The target is a NUDIX hydrolase from Actinomycetes.

Target sequence: MSTQADGLEPWKIYGDRVVYDNPWVQLALVDVEPPGVARFEHHVVRLKRVAIAAVLDADDRVLMLWRYRFVPQSWGWELPGGIVDPGEDGLGAALREVEEETGWRPDHLDHVVTFQPMVGMVDSPHEVFVGQGATLVGAPEDGEEAGHVAWVPMSEILMLMAEGKLMGSGTLVALLHVLASRKQ

Starting minibinder sequence: SSDDDEYIINVLVRQIGWAVFRGDEAFAQFTIQQLAKSHGLTEEEVIAMAEQYMRELPADVASELDRRR

This is the structural model for those sequences.
Amino acid sequence: MSTQADGLEPWKIYGDRVVYDNPWVQLALVDVEPPGVARFEHHVVRLKRVAIAAVLDADDRVLMLWRYRFVPQSWGWELPGGIVDPGEDGLGAALREVEEETGWRPDHLDHVVTFQPMVGMVDSPHEVFVGQGATLVGAPEDGEEAGHVAWVPMSEILMLMAEGKLMGSGTLVALLHVLASRKQ
Amino acid sequence: SSDDDEYIINVLVRQIGWAVFRGDEAFAQFTIQQLAKSHGLTEEEVIAMAEQYMRELPADVASELDRRR
């Protein structure tokens, strides 16, 4: 029996129970009570914090990876990025991941936005960084995150979106932020 | 798929051309090795593809390359 005012109160959270758990992903059922709604268990997927980087060159190209993803069973262009490790911040992760995945070292990176890719059920903060300039300092690391490294013209980004070649939310958010910022 | 392979081969061949144009020998070699490894080609075959691309550039692309010199 609740007499609270509706519409402006945070949901009440009474706890959760973990249904599946490993070092990479946790699925939980959270006991919640929205204003004016009976308590129920809502699913939450808890993932890692992610850093993503858009590195531009002097020719207005962005450093990307052509990579296969098994979930959509498709090839696509992605910005470099990855999980923020324990003891690391997002900037450090972004710098490390760019060099590891592409062999290029960014001159600098600045944070531009943090977002949640599926805010209603997935907790995975995505930190987006943008920078200008990089130096080729090595070869990309081999492994499951390997891909073909290329500098993609920014003028092609909207076409690649229309063709379905940009699938990841971090890639889309970062590149659209870069494009939108140019009109200011 | 063969469409995806053709697409990425063309992208990397173009990148080799731009890297050579800019005098970026390390990046050109990096891209040659990347394409050769990923598609079972020799570096010689990849170089030949890049040279063919540079010879066949459309006039508007060739003008853009000249502008950047």

Every structure and binding outcome here is a computed prediction, not an experimental measurement.

Variant 1. With the starting design as the baseline, what does W18->H in the binder's first helix do?

Result: Predicted affinity stays about the same, and the edit is not kept. W18 lies against target R61, whereas the smaller, polar histidine hydrogen-bonds to target D59 and R61. The new bonds may roughly repay the lost packing.

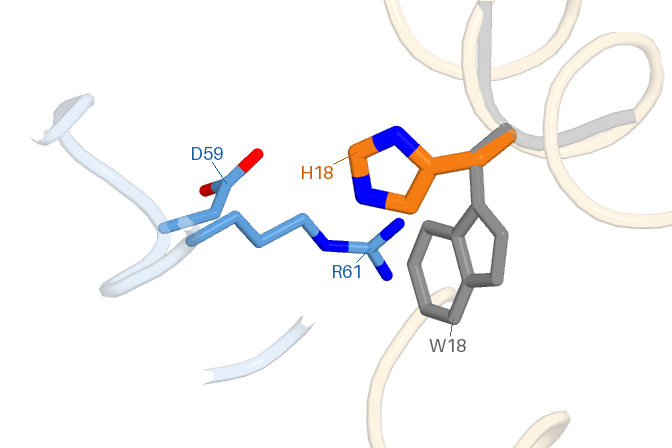
Binder edit W18->H beside target D59 and R61, with the old side chain gray, the new one orange and the target's residues blue. In every panel, a dashed line is a polar contact in that particular model; the description keeps to bonds found in a majority of the models.

Variant 2. How does the binder fare with A26->E + Q34->T, both in its second helix?

Result: It comes out behind in the prediction, so the baseline stands. E26 rests on target L136, which alanine only grazes. However, Q34 packs against target H148 and V149 and hydrogen-bonds to the V149 backbone, while the shorter threonine hardly reaches H148. Nearby, binder F27 picks up target V149, and binder F30 shifts from target P140 to G138. Losing glutamine's reach is a plausible cause, although neither edit is tested alone.

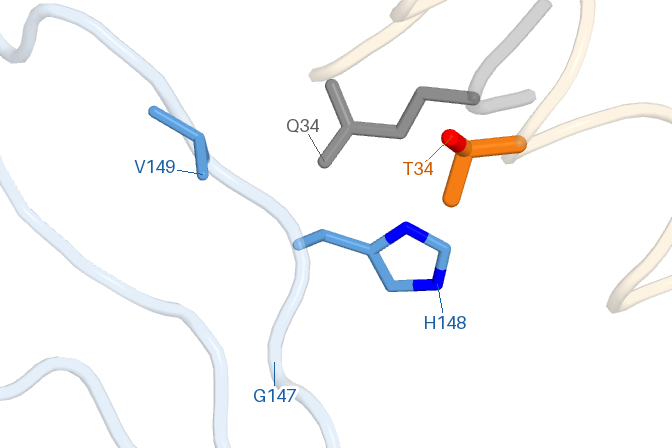
Binder edit Q34->T with target G147, H148 and V149.

Variant 3. What follows from Y7->H + W18->H in the first helix?

Result: Predicted affinity increases, and both edits enter the baseline. Like the tyrosine, H7 packs against target W66, W77 and K165 and hydrogen-bonds to W77. H18 has no stable partner here, giving up the tryptophan's contact with target R61, while binder D4 gains packing on target W66. Since W18->H alone is neutral, the gain probably comes from Y7->H or from the combination, though the contacts do not clearly explain it.

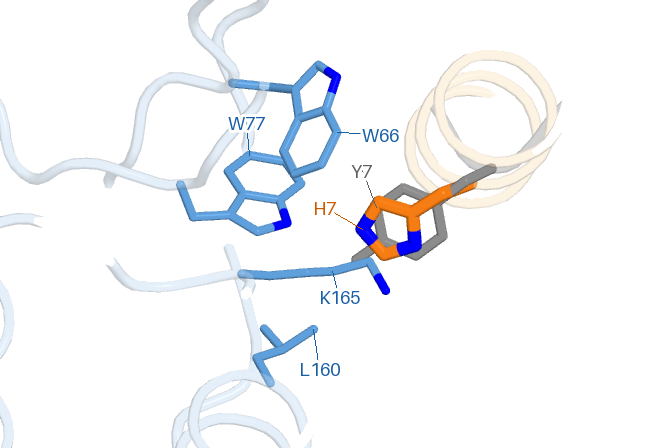
Binder edit Y7->H among target W66, W77, L160 and K165.

Variant 4. What is the effect of R68->H in the binder's fourth helix?

Result: The prediction is essentially level, and R68 stays. In the baseline, this arginine packs against target D59, forms a salt bridge with it and hydrogen-bonds to its backbone. Histidine offers only a hydrogen bond to D59, and the salt bridge from binder K37 to target D142 also disappears. These charge pairs seem to add little, as is common where water competes for charged groups.

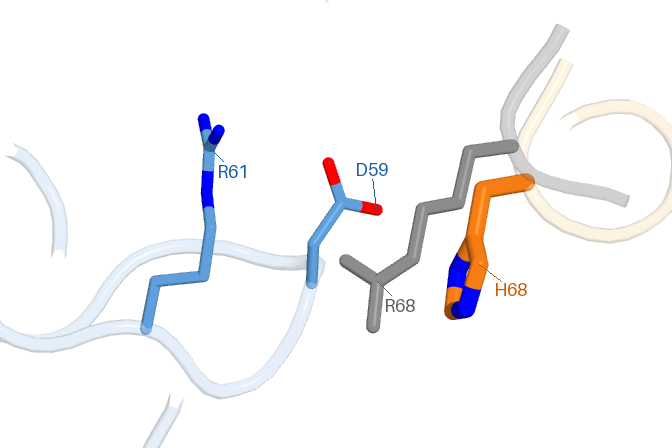
Binder edit R68->H near target D59 and R61.

Variant 5. What happens with D4->P + S38->N, in the first and second helices respectively?

Result: There is a large predicted loss, and both edits are dropped. D4 sits against target W66 and W75, and S38 brushes target H148. The variant cannot be placed reliably on the target, so its contacts are unknown. Proline lacks a backbone NH and may disturb the start of the helix, or the larger asparagine may fit poorly beside H148.

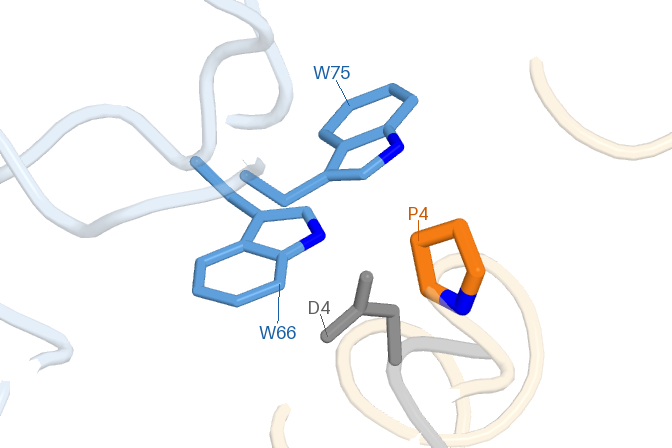
Binder edit D4->P with target W66 and W75.

Variant 6. How does the interface respond to V11->W in the first helix?

Result: The modelled interface deteriorates sharply, so V11 remains. Valine nestles against target W77, but with tryptophan no dependable binding arrangement emerges. The likely reading is that this space suits a compact hydrophobic group and cannot hold an indole ring.

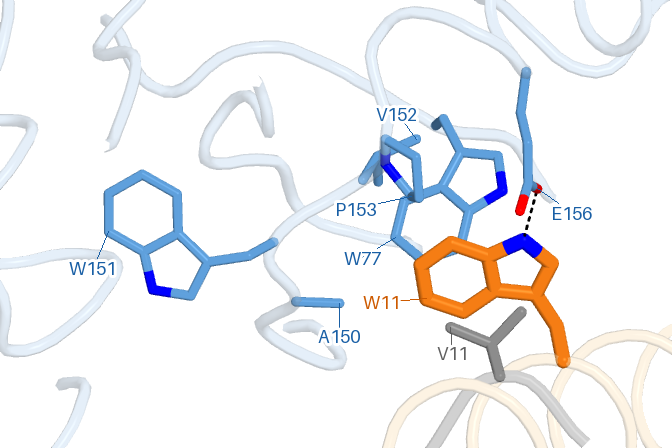
Binder edit V11->W with target W77, A150, W151, V152, P153 and E156.

Variant 7. Where does F30->A, in the second helix, leave the design?

Result: It is far less likely to bind, by the model, and the baseline is unchanged. F30 covers a hydrophobic patch formed by target L136, P140 and V149. With alanine, the binder's position becomes uncertain, presumably because a methyl group leaves most of that patch uncovered.

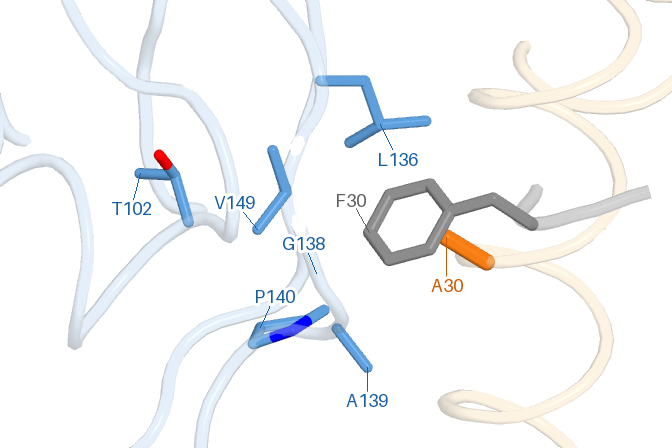
Binder edit F30->A with target residues including L136, P140 and V149.

Variant 8. What comes of Q15->I in the first helix?

Result: Predicted affinity decreases steeply, and Q15 is retained. Glutamine hydrogen-bonds to the backbone of target V149 and W151 while lying against A150. The isoleucine variant has no trustworthy placement. A hydrocarbon side chain cannot make those bonds, which probably leaves polar backbone groups on the target strand without a partner.

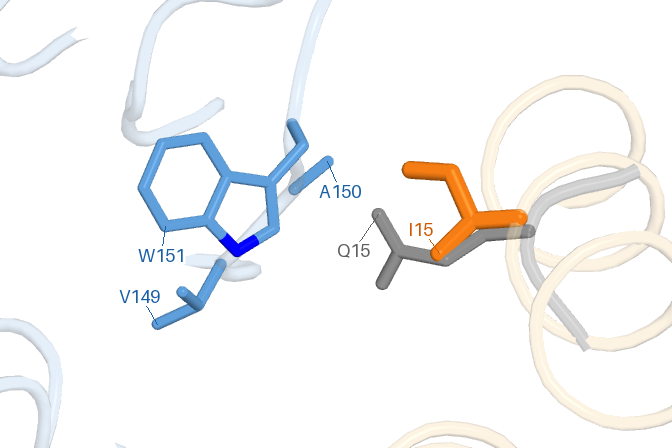
Binder edit Q15->I, overlaid on the baseline's pose, with target V149, A150 and W151.

Variant 9. How does Q34->Y + K37->L, in the second helix, compare with the baseline?

Result: It comes out far behind in the prediction, and neither edit is adopted. The edits remove the glutamine that lies on target H148 and V149 and bonds to the V149 backbone, along with the lysine that pairs with target D142. No convincing complex is found. Variant 4 loses the same salt bridge at no evident cost, so suspicion falls on the bulky tyrosine, although an effect of leucine cannot be excluded.

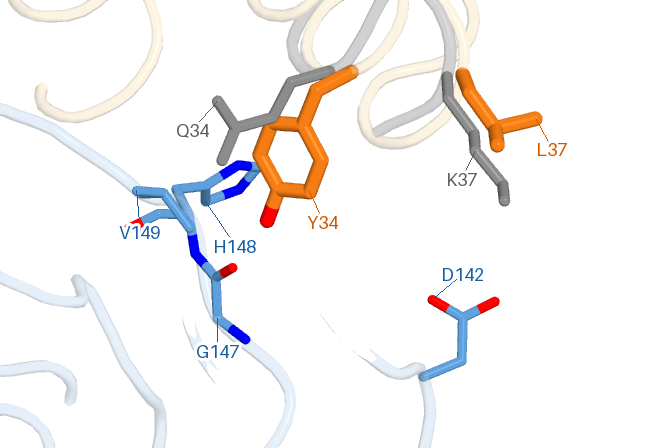
Binder edits Q34->Y + K37->L, overlaid on the baseline's pose, with target D142, G147, H148 and V149.

Variant 10. What does F27->H do in the second helix?

Result: Predicted affinity holds roughly steady, and the edit is not carried forward. Both rings lie against target W104 and W151, and the variant adds a hydrogen bond from binder S38 to target H148. Position 27 apparently does not need a strongly hydrophobic side chain.

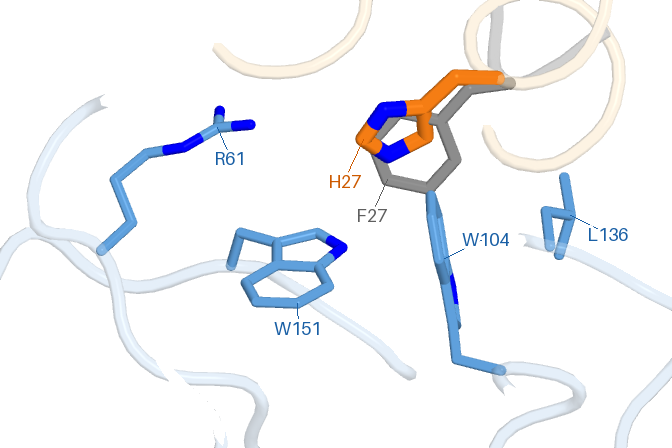
Binder edit F27->H with target R61, W104, L136 and W151.

Variant 11. How does the design fare with F30->S in the same helix?

Result: The predicted loss is large, so F30 stays. Small, polar serine replaces the ring that covers target L136, P140 and V149, and the model cannot settle on how the binder sits. Together with the alanine variant, this suggests that the patch needs substantial nonpolar bulk.

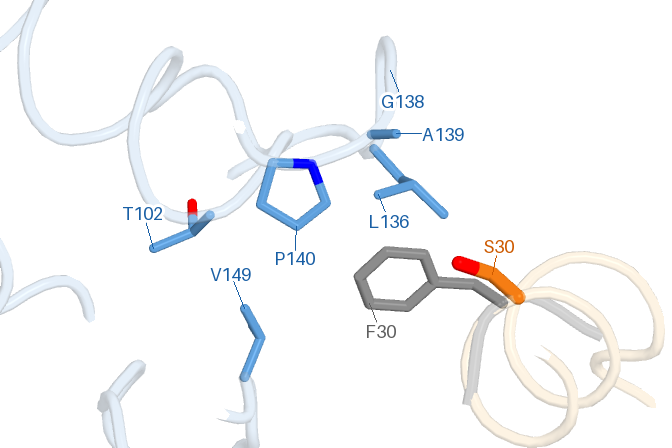
Binder edit F30->S, overlaid on the baseline's pose, with target residues including L136, P140 and V149.

Variant 12. What is the effect of F27->E, also in the second helix?

Result: The modelled interface improves, and E27 joins H7 and H18 in the baseline. Glutamate keeps the phenylalanine's contact with target W104, gives up W151 and forms a salt bridge with target R61. Binder Q15 now packs against target W151 but loses its bond to the V149 backbone. Binder S38 gains a hydrogen bond to target H148, and binder R22 comes close to the like-charged target R61. Because F27->H also gains the S38 bond without a predicted benefit, the new charge pair is the likelier explanation.

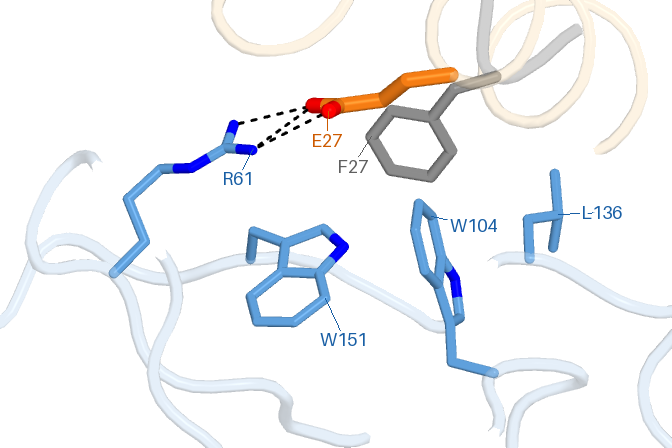
Binder edit F27->E with target R61, W104, L136 and W151.

Variant 13. On this baseline, what does R68->H in the fourth helix do?

Result: There is no appreciable predicted gain or loss, and R68 remains. Arginine and histidine each only skim target D59 here, which supports the view that this position is peripheral.

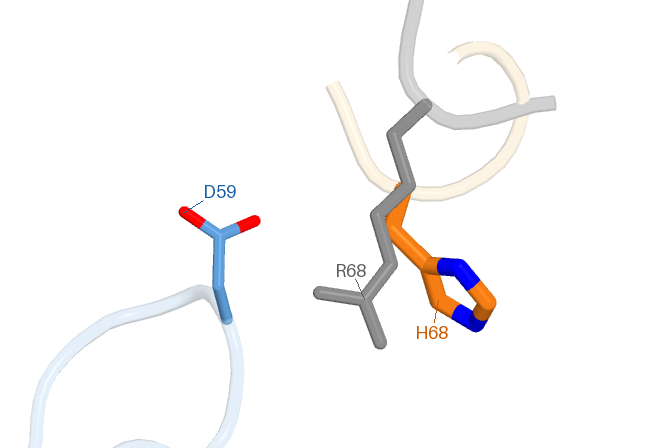
Binder edit R68->H beside target D59.

Variant 14. What follows from R14->E in the first helix?

Result: Predicted affinity decreases, and the edit is discarded. R14 forms a salt bridge with target E156, whereas E14 puts a negative charge beside that same carboxylate. Exchanging attraction for repulsion probably accounts for the loss.

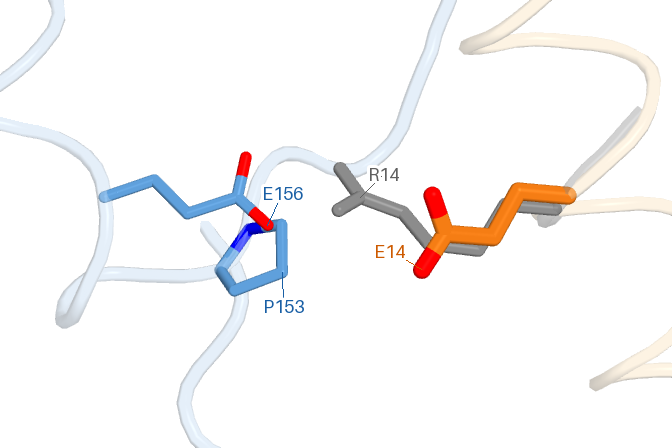
Binder edit R14->E with target P153 and E156.

Variant 15. How does the binder respond to D4->Y + E27->D, in its first and second helices?

Result: By the model, it is much less likely to bind, and the baseline stands. Y4 keeps the aspartate's packing against target W66 and W75 and adds a hydrogen bond to target S74. D27 still pairs with target R61 but, being a methylene shorter than glutamate, no longer rests on target W104. That lost packing may matter, or tyrosine may carry a cost the contacts do not show; the two edits cannot be separated.

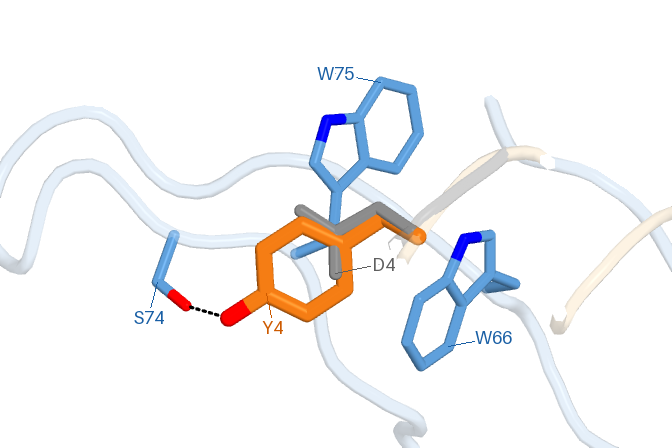
Binder edit D4->Y with target W66, S74 and W75.

The best design overall is variant 12, which carries Y7->H + W18->H + F27->E. It comes out far ahead of the starting design in the prediction, and its interface is modelled with confidence.

Final sequence: SSDDDEHIINVLVRQIGHAVFRGDEAEAQFTIQQLAKSHGLTEEEVIAMAEQYMRELPADVASELDRRR

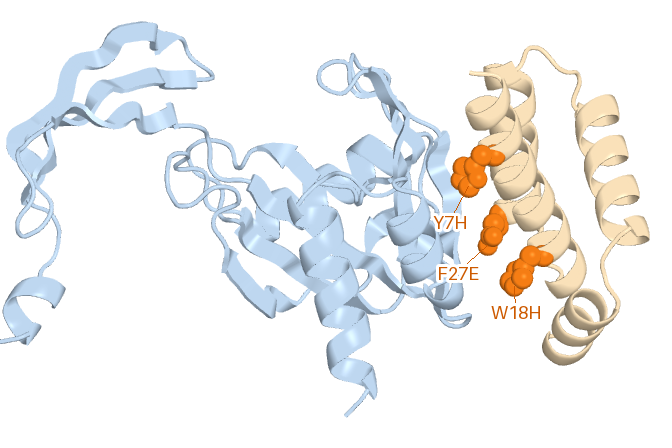
The whole final complex, with the target pale blue, the binder pale orange and the side chains that differ from the start as orange spheres.

On the binder's first helix, the predictions favor a close fit to the target's tryptophans: histidine at 7 against W66 and W77, and a compact hydrophobic residue at 11 against W77. Binder I8 and L12 add packing on target H148, though neither is varied. Along the target strand from H148 to W151, the predictions favor glutamine at binder position 15, and probably at 34, with the reach to hydrogen-bond to the backbone. Binder position 30 calls for a large nonpolar side chain such as phenylalanine over target L136, P140 and V149.

The favored charges are positive at binder position 14, facing target E156, and negative at 27, where glutamate reaches both target R61 and W104. Binder positions 18 and 68 accept histidine with little predicted effect. The predictions argue against great bulk at 11, a nonpolar replacement at 15, small residues at 30 and an acid at 14. Replacing binder D4 or Q34, or shortening E27, also warrants caution, although that evidence comes only from paired edits.